# Side-chain swaps in an antibody against ribosomal protein bS16

The starting design is an antibody Fv modelled against bS16, a protein of the bacterial small ribosomal subunit. Its heavy chain lies across the target's strands and nearby loops, while its light chain meets only loops. The structures and binding effects described here, however plausible, are computed rather than measured.

Target sequence: MVRIRLTRAGAKKRPFYRVIVTDSRRPREGQFLDILGIYDPMQEPALVRIDPERAALWLGRGAQLSDTVKSLFSKVGITRTPSSPPKEQEGEQPFGREIHR

Starting design: VH: QVQLQETGGGLVQPGASMKLSCKASGFTFEFYDIYWVRQRPGQGLEWVAWIIPYNGQNDYNDKVKGRATITRDTSSNTAYLQMSSLTSEDTAVYYCARTSGPGFYWGQGTTVTVSS VL: DIVLTQTPLTLPVSPGQRATISCRASQSLYKYGQNYLQWYQQKPGQPPKLLVYWASNLASGVPARFSGSGSGTDFTLTIHPVEPEDFATYFCQQSLQTPRTFGGGTKLEIK

This is the structural model for those sequences.
């Protein structure tokens, strides 16, 4: 099952989140298939930036959203489209979490 | 299509400065990390600096700390590497690279030659 | 920083034979159920090309004669059979920690 969730990024004193696509059969900290955007709650107002085309692609493939991601997608107006989904971009590989110093 | 194009290489004198540019296209610039990686003649790959384009966080290889500056301009999707006090040890091909999962997408590189 | 040590520096082989290249990390690269080690091929005048990610996964379009193995601190890239287009320099790279670092390279040469 493919899921869309947040993962923490950035340096310790200036963290932010990336909106990532993962396979739920793998460790949550270890892998992701795509990066869809950024959530920075430390901005005023909080910043939410999501790639709407890539988000629609994964939603059309039945990706499941965490509760927080559902809220973020609602705020930026992204909803599941009932039309036939476009083909996935080929060649993307799973990504692991990386910690910046 | 992901593309990274480096410019700014060439022949420079010892003690001079240089500024390299990396123009990015085919992806959302602020979502990924950017590295400068260099390769001295006949030698391996060595990271020089990295930057997070979203917020400008960065770090440098100790070999260049104090004389290198990595920056970005999100309006032009361009990352920069500026280095001063160049020596012959800085002669290399300089690659701009975007993270791509555990690996990198690479530019074609730009050659900097520091003549003695 | 994580140091990667490759052996040998130069590996002479004949086409059709097996080539084995080693990479040793200064600390374990195993975390979250994966080994955070990549292999690249580089030909003169070209940027590196990804061959293997997470120790054993072939990148898209890479021939099956390439394989990666190993875990923890010791990793191996194997080419069998070696083809004429495989004579190049090979690098390991780790992605467990920032900064991502590289091995010193192994030049695969015709014997």
């Amino acid at each position: 099952m493919v899921r869309i969730r947040l993962t923490r990024a950035g340096a310790k004193k200036r963290p932010f989140y990336r909106v990532i696509v993962t396979d739920s059969r793998r460790p949550r900290e270890g892998q992701f298939l795509d990066i869809l955007g950024i959530y920075d709650p430390m901005q005023e107002p909080a910043l939410v930036r999501i790639d709407p085309e890539r988000a629609a692609l994964w939603l059309g493939r039945g990706a499941q959203l965490s509760d927080t991601v559902k809220s973020l997608f609602s705020k930026v107006g992204i909803t599941r489209t009932p039309s036939s989904p476009p083909k996935e971009q080929e060649g993307e590989q799973p990504f692991g979490r990386e910690i910046h110093r | 299509q992901v593309q990274l194009q480096e410019t700014g290489g060439g022949l420079v004198q010892p003690g001079a400065s240089m500024k390299l540019s990396c123009k990015a296209s085919g992806f959302t610039f602020e979502f990924y990390d950017i590295y400068w990686v260099r390769q001295r003649p006949g030698q391996g790959l060595e990271w020089v600096a990295w930057i997070i384009p979203y917020n400008g966080q960065n770090d440098y290889n100790d070999k260049v700390k104090g004389r290198a500056t990595i920056t970005r301009d999100t309006s032009s999707n361009t990352a920069y590497l500026q280095m001063s006090s160049l020596t012959s040890e800085d002669t290399a091909v300089y690659y701009c690279a975007r993270t791509s999962g555990p690996g990198f997408y690479w530019g074609q590189g730009t050659t900097v030659t520091v003549s003695s | 920083d994580i140091v990667l040590t490759q052996t040998p520096l130069t590996l002479p082989v004949s086409p059709g034979q097996r080539a084995t290249i080693s990479c040793r990390a200064s600390q374990s690269l195993y975390k979250y159920g994966q080994n955070y080690l990549q292999w690249y091929q580089q030909k003169p005048g070209q940027p590196p090309k990804l061959l293997v990610y997470w120790a054993s996964n072939l990148a898209s379009g890479v021939p099956a004669r390439f394989s990666g193995s190993g875990s923890g601190t010791d990793f191996t890239l194997t080419i069998h059979p070696v083809e004429p287009e495989d004579f190049a320099t090979y690098f390991c790279q780790q992605s467990l920690q920032t900064p991502r670092t590289f091995g010193g390279g192994t030049k695969l040469e015709i014997k």

Numbering runs sequentially along each chain, without an antibody scheme. Heavy-chain Phe31 and Tyr54 cover a largely hydrophobic patch around target Ile38, flanked by salt bridges from heavy-chain Glu30 to target Arg49 and heavy-chain Asp33 to target Arg18. Each round modifies the current lead, the best design so far, and is compared with it.

## Round 1: light-chain tyrosine 32 to aspartate

In CDR-L1, Tyr32 rests against target Glu29. What happens when an acid replaces the ring?

Result: Predicted affinity increases, and the swap is kept. The pose shifts, and Asp32 sits near target Glu29. Like charges normally repel, so this contact does not explain the gain.

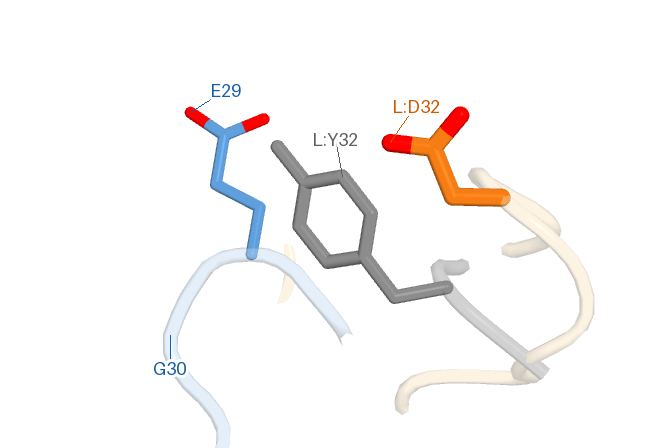
Light-chain tyrosine 32 to aspartate near target Glu29 and Gly30, with the old side chain gray, the new one orange and target residues blue. These views use one predicted model apiece and draw its polar contacts as dashes; the description keeps to bonds found in a majority of the models.

## Round 2: heavy-chain phenylalanine 31 to serine

Phe31 of CDR-H1 lies along target Ile35, Leu36, Gly37 and Ile38, and its backbone hydrogen-bonds to target Arg18. How does a small polar residue fare here?

Result: The variant is expected to be a much weaker binder and is dropped. It cannot be placed reliably on the target, probably because serine cannot reproduce the ring's fit against this nonpolar stretch.

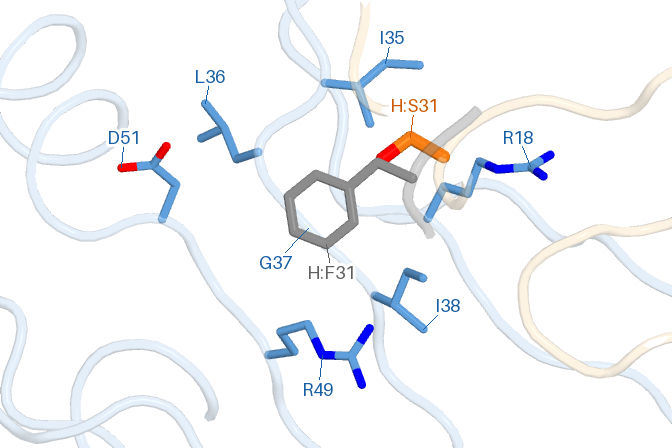
Heavy-chain phenylalanine 31 to serine, with target Arg18 and Ile35 through Ile38.

## Round 3: heavy-chain serine 100 to alanine and glycine 101 to serine, light-chain glutamine 34 to threonine

In CDR-H3, Ser100 hydrogen-bonds to the backbone of target Gly96, and Gly101 grazes target Phe32 and Phe95. Gln34 of CDR-L1 leans on target Arg28. What do these swaps do together?

Result: The combination is predicted to be helpful and becomes the current lead. In a shifted pose, Ser101 lies against target Phe32 and hydrogen-bonds to its backbone and to target Gln31. Ala100 makes only glancing contact, Thr34 meets target Pro27, and heavy-chain Pro102 leaves target Phe95. The new hydroxyl at 101 may contribute, but no swap can be credited alone.

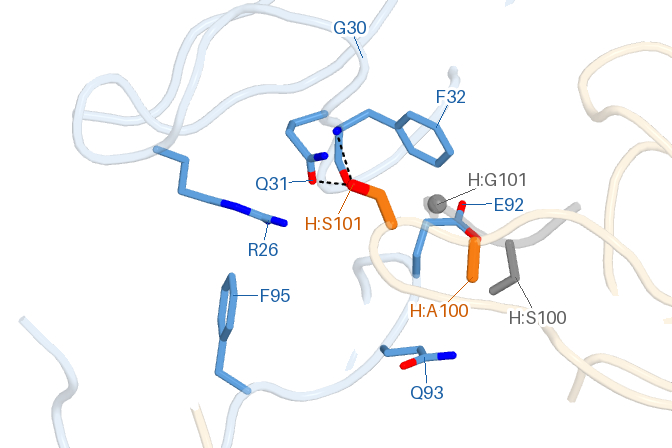
Heavy-chain serine 100 to alanine and glycine 101 to serine, with target Gln31, Phe32, Gln93 and Phe95.

## Round 4: heavy-chain glutamine 57 to tyrosine

Gln57 of CDR-H2 touches target Gly10 and Ala11 and hydrogen-bonds to the backbone of target Ala11 and Arg14. Does an aromatic ring suit this loop?

Result: Predicted affinity decreases, so glutamine stays. As the pose moves, tyrosine contacts target Ala11 and Arg14 without those hydrogen bonds, and heavy-chain Ile52 reaches target Gly10. A flexible amide seems better matched to the exposed backbone.

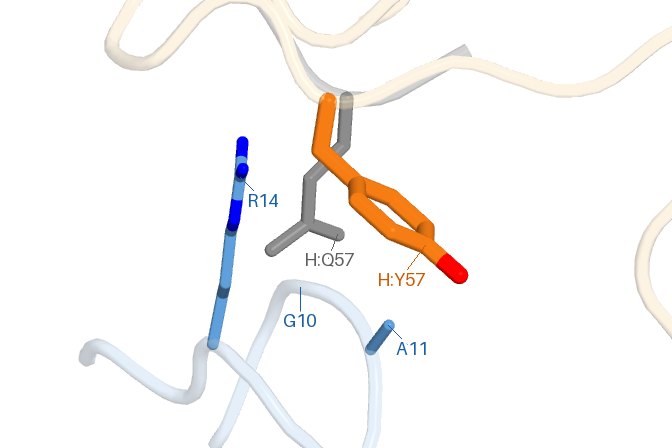
Heavy-chain glutamine 57 to tyrosine, with target Gly10, Ala11 and Arg14.

## Round 5: heavy-chain asparagine 55 to tryptophan

The backbone of Asn55, in CDR-H2, hydrogen-bonds to target Arg14. What does a much larger side chain do?

Result: The swap is predicted to be harmful and is set aside. Tryptophan lies against target Arg14, but the hydrogen bond is gone. Its bulk may push the binder into a less favorable position.

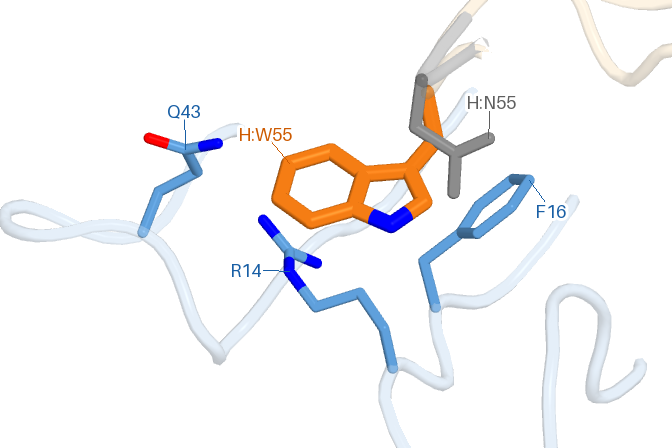
Heavy-chain asparagine 55 to tryptophan, with target Arg14, Phe16 and Gln43.

## Round 6: light-chain asparagine 57 to alanine

Asn57 of CDR-L2 has no lasting contact with the target. Does trimming it matter?

Result: Predicted affinity is about the same, and the current lead stands. Alanine makes no consistent contact either. A shift separates heavy-chain Ser101 and light-chain Tyr36 from target Gln31, apparently at little cost.

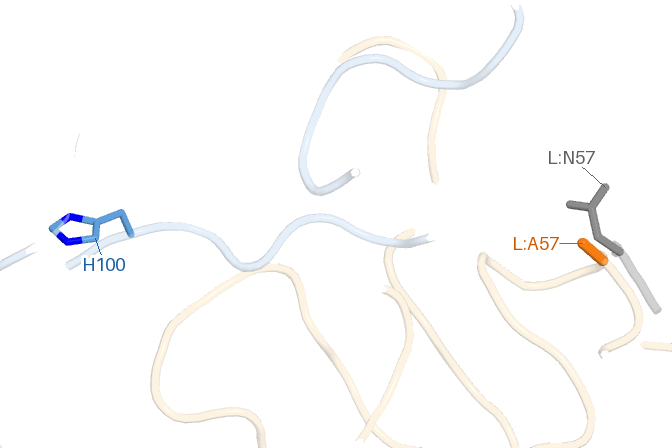
Light-chain asparagine 57 to alanine, with target His100.

## Round 7: light-chain tyrosine 36 to asparagine

Tyr36 of CDR-L1 sits against target Pro27 and Gln31 and hydrogen-bonds to the backbone of target Glu29. How does a short amide compare?

Result: The swap is predicted to be harmless, though it is not adopted. Asn36 loses those contacts, and the altered pose breaks the links from heavy-chain Ser101 to target Gln31 and light-chain Lys31 to target Glu29. These interactions may add little net stability.

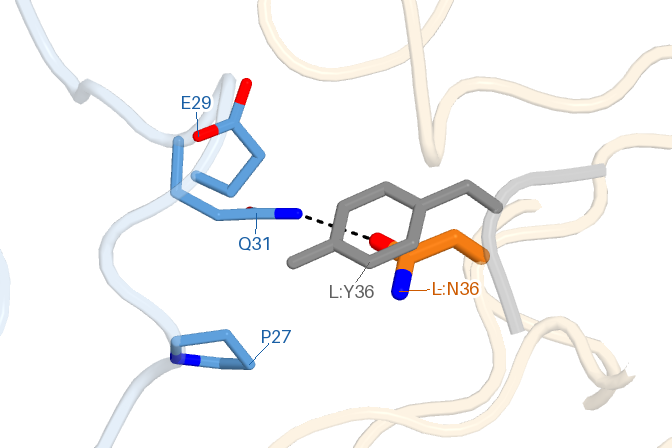
Light-chain tyrosine 36 to asparagine, with target Pro27, Glu29 and Gln31.

## Round 8: heavy-chain proline 102 to histidine

Pro102 of CDR-H3 only brushes target Gln93. What follows when histidine takes its place?

Result: This design is expected to be a weaker binder, so proline remains. Histidine reaches target Phe95, but the pose changes. Heavy-chain Tyr32 and Ser101 lose hydrogen bonds to target Asp34 and Gln31, and light-chain Lys31 loses its salt bridge to target Glu29. Proline's rigidity may help shape the loop.

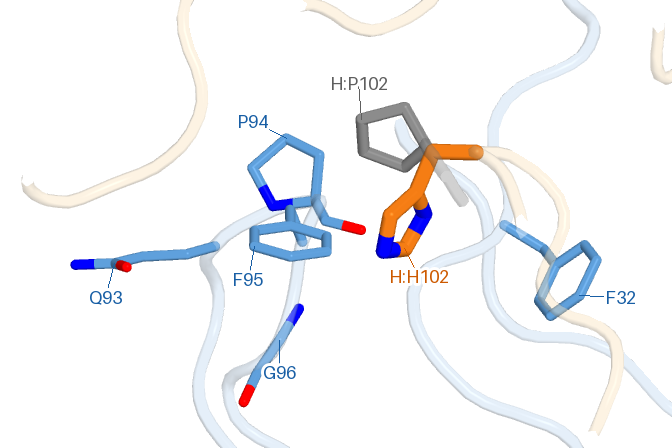
Heavy-chain proline 102 to histidine, with target Phe32 and Gln93 through Gly96.

## Round 9: heavy-chain phenylalanine 31 to tryptophan, tyrosine 54 to arginine and tyrosine 105 to phenylalanine

Phe31 covers target Ile35 through Ile38 and Arg49. Tyr54 of CDR-H2 contacts target Phe16, Ile38 and Leu47 and hydrogen-bonds to target Asp40. Tyr105 of CDR-H3 bonds to the backbone of target Glu92. What comes of changing all three rings?

Result: Predicted affinity decreases sharply, and the swaps are discarded. No dependable binding arrangement emerges. Tryptophan may crowd the hydrophobic patch, arginine brings charge into it, and phenylalanine lacks tyrosine's hydroxyl, but their effects cannot be separated.

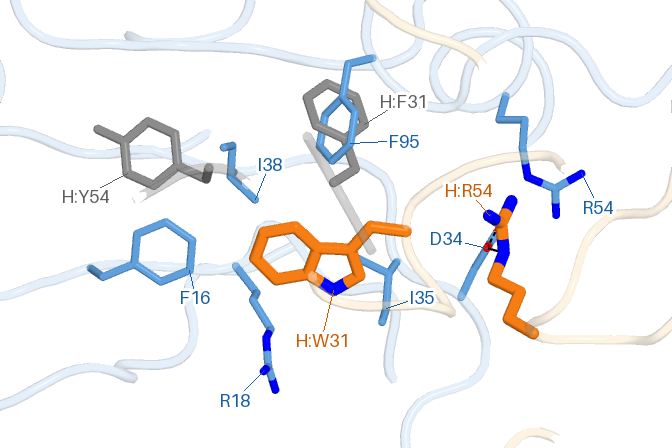
Heavy-chain phenylalanine 31 to tryptophan and tyrosine 54 to arginine, with target Phe16, Arg18, Ile35 and Ile38.

## Round 10: light-chain alanine 59 to glutamate

Ala59 of CDR-L2 makes no regular contact with the target. Does a longer, acidic side chain change anything?

Result: The variant is expected to be a stronger binder and becomes the current lead. Glu59 forms a salt bridge with target Arg97. In the adjusted pose, heavy-chain Arg98 pairs with target Glu98, and heavy-chain Ser101 bonds to the backbone of target Gly96 and Glu98. Charge pairing along this loop plausibly outweighs the hydrogen bonds lost from heavy-chain Tyr32 to target Asp34 and Ile35, and from Ser101 to target Gln31.

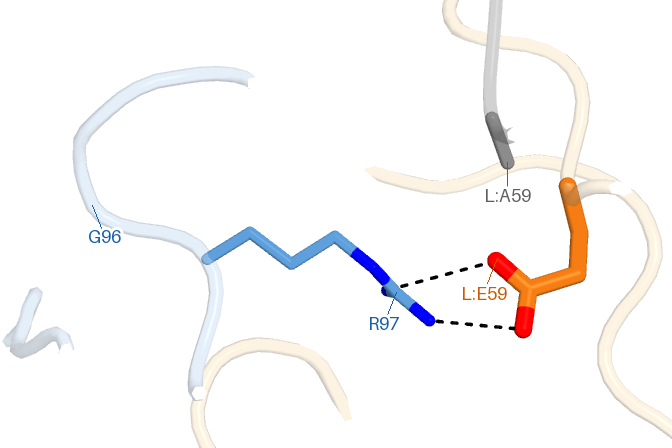
Light-chain alanine 59 to glutamate, with target Gly96 and Arg97.

## Round 11: heavy-chain phenylalanine 31 to methionine

Phe31 still spans target Ile35 through Ile38 and Arg49. Can a flexible nonpolar chain do the same job?

Result: The swap is predicted to be very harmful and is not kept. The binder's placement becomes uncertain, suggesting that this site needs the ring's shape as well as its hydrophobicity.

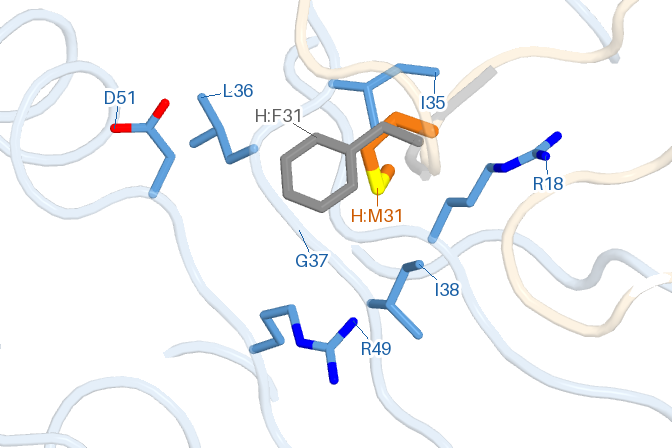
Heavy-chain phenylalanine 31 to methionine, laid onto the earlier design's pose, with target Ile35 through Ile38 and Arg49.

## Round 12: heavy-chain tyrosine 32 to glutamate and aspartate 33 to threonine, light-chain glycine 33 to valine

In CDR-H1, Tyr32 touches target Phe32 and Ile35, while Asp33 forms a salt bridge with target Arg18. Gly33 of CDR-L1 skims target Arg28. How does this combination fare?

Result: Predicted affinity decreases greatly, leaving the current lead in place. The model finds no convincing way to seat the variant. Losing an aromatic contact and a charge pair could explain this, as could valine straining its loop, but none is tested alone.

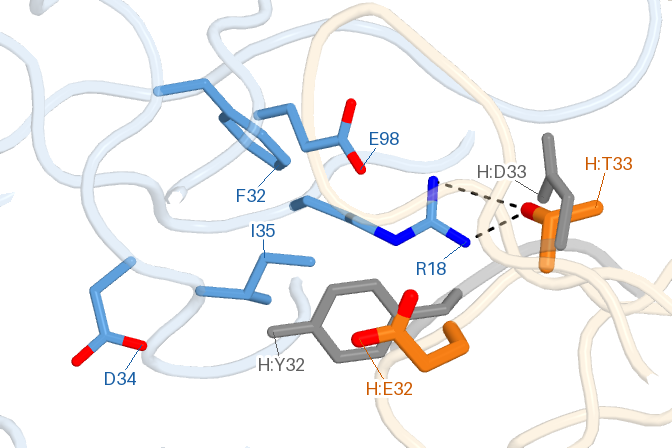
Heavy-chain tyrosine 32 to glutamate and aspartate 33 to threonine, with target Arg18, Phe32 and Ile35.

## Round 13: light-chain tryptophan 54 to leucine

Trp54 of CDR-L2 lies against target Gln31, Gly96 and Arg97. What does a smaller hydrophobic residue do here?

Result: A weaker binder is expected, and tryptophan stays. Leucine just reaches target Gln31, and the shifted pose loses the links from heavy-chain Arg98 and Ser101 to the target's Gly96–Glu98 stretch. The broad indole probably supports both target loops at once.

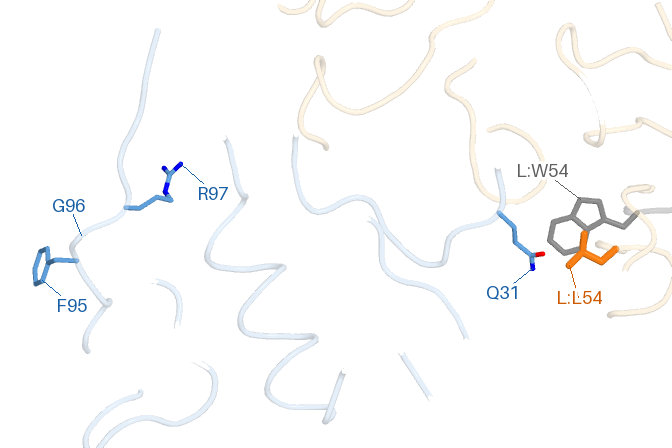
Light-chain tryptophan 54 to leucine, with target Gln31, Gly96 and Arg97.

## Round 14: light-chain tyrosine 53 to valine

Tyr53, a framework residue, rests on target Arg97. How does a short, branched side chain compare?

Result: Predicted affinity is essentially unchanged, and the current lead is retained. Valine has no persistent target contact, and heavy-chain Arg98 and Ser101 lose bonds to the target's Gly96–Glu98 stretch. New hydrogen bonds may compensate, from heavy-chain Tyr32 to target Asp34 and Ile35, and from Ser101 to target Gly30.

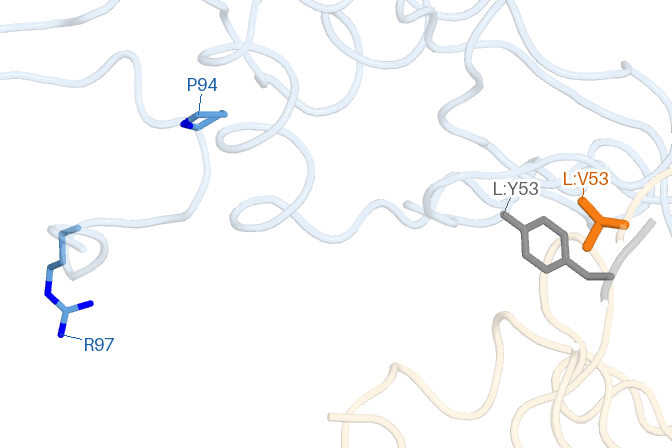
Light-chain tyrosine 53 to valine, with target Pro94 and Arg97.

## Round 15: heavy-chain phenylalanine 31 to valine

Phe31 contacts target Ile35 through Ile38 and Arg49, with its backbone bonded to target Arg18. Does a compact hydrophobic residue suit the patch?

Result: Valine is predicted to be strongly harmful and is rejected. It keeps the backbone bond but misses target Leu36 and Arg49. As the pose moves, heavy-chain Tyr54 leaves target Leu47 and heavy-chain Gln57 leaves target Arg14. Contacts gained by heavy-chain Tyr32 and light-chain Lys31 apparently cannot replace the ring's fit.

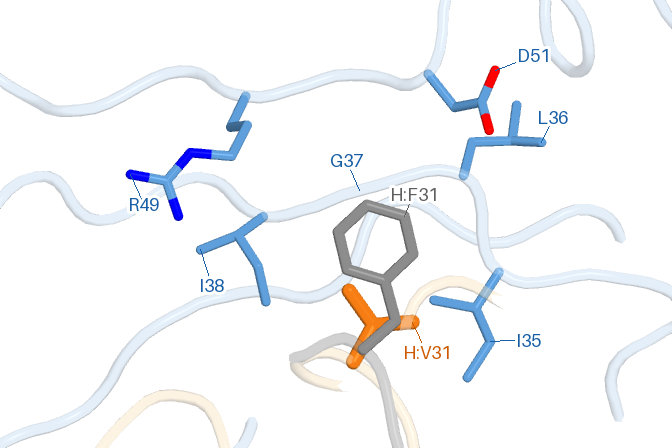
Heavy-chain phenylalanine 31 to valine, with target Ile35 through Ile38 and Arg49.

## The final design

The best design is the lead from round 10, expected to be a much stronger binder than the start. It carries heavy-chain Ala100 and Ser101 and light-chain Asp32, Thr34 and Glu59, and its interface is modelled with confidence.

Final sequence: VH: QVQLQETGGGLVQPGASMKLSCKASGFTFEFYDIYWVRQRPGQGLEWVAWIIPYNGQNDYNDKVKGRATITRDTSSNTAYLQMSSLTSEDTAVYYCARTASPGFYWGQGTTVTVSS VL: DIVLTQTPLTLPVSPGQRATISCRASQSLYKDGTNYLQWYQQKPGQPPKLLVYWASNLESGVPARFSGSGSGTDFTLTIHPVEPEDFATYFCQQSLQTPRTFGGGTKLEIK

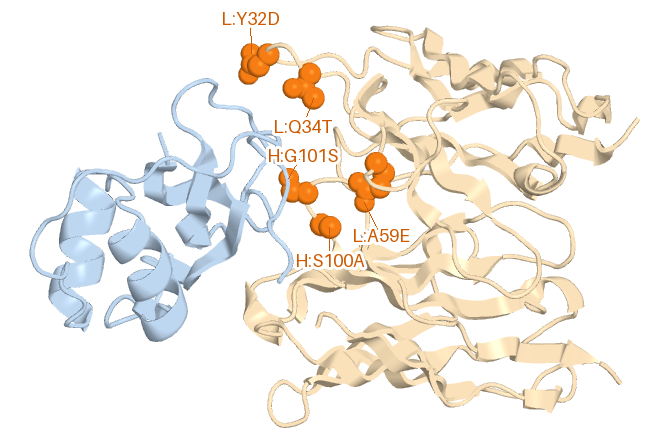
The whole final complex, with the target pale blue, the binder pale orange and side chains that differ from the start as orange spheres.

## What this target wants from a binder

Above all, the predictions favor phenylalanine at heavy-chain 31, lying along target Ile35 through Ile38. Around it they favor keeping heavy-chain Tyr32 and Tyr54 on nonpolar surface and heavy-chain Asp33 opposite target Arg18, although these are changed only in combinations.

At the target's loops, they favor backbone hydrogen bonding through heavy-chain Gln57, a broad ring at light-chain 54, and an acid at light-chain 59 facing target Arg97. Heavy-chain Ala100 and Ser101 with light-chain Thr34 are favored as a set, while the predicted benefit of light-chain Asp32 remains unexplained. Light-chain 36, 53 and 57 tolerate the smaller residues tried.

The predictions argue against serine, methionine or valine at heavy-chain 31, bulky aromatics at heavy-chain 55 and 57, histidine in place of heavy-chain Pro102, and leucine in place of light-chain Trp54.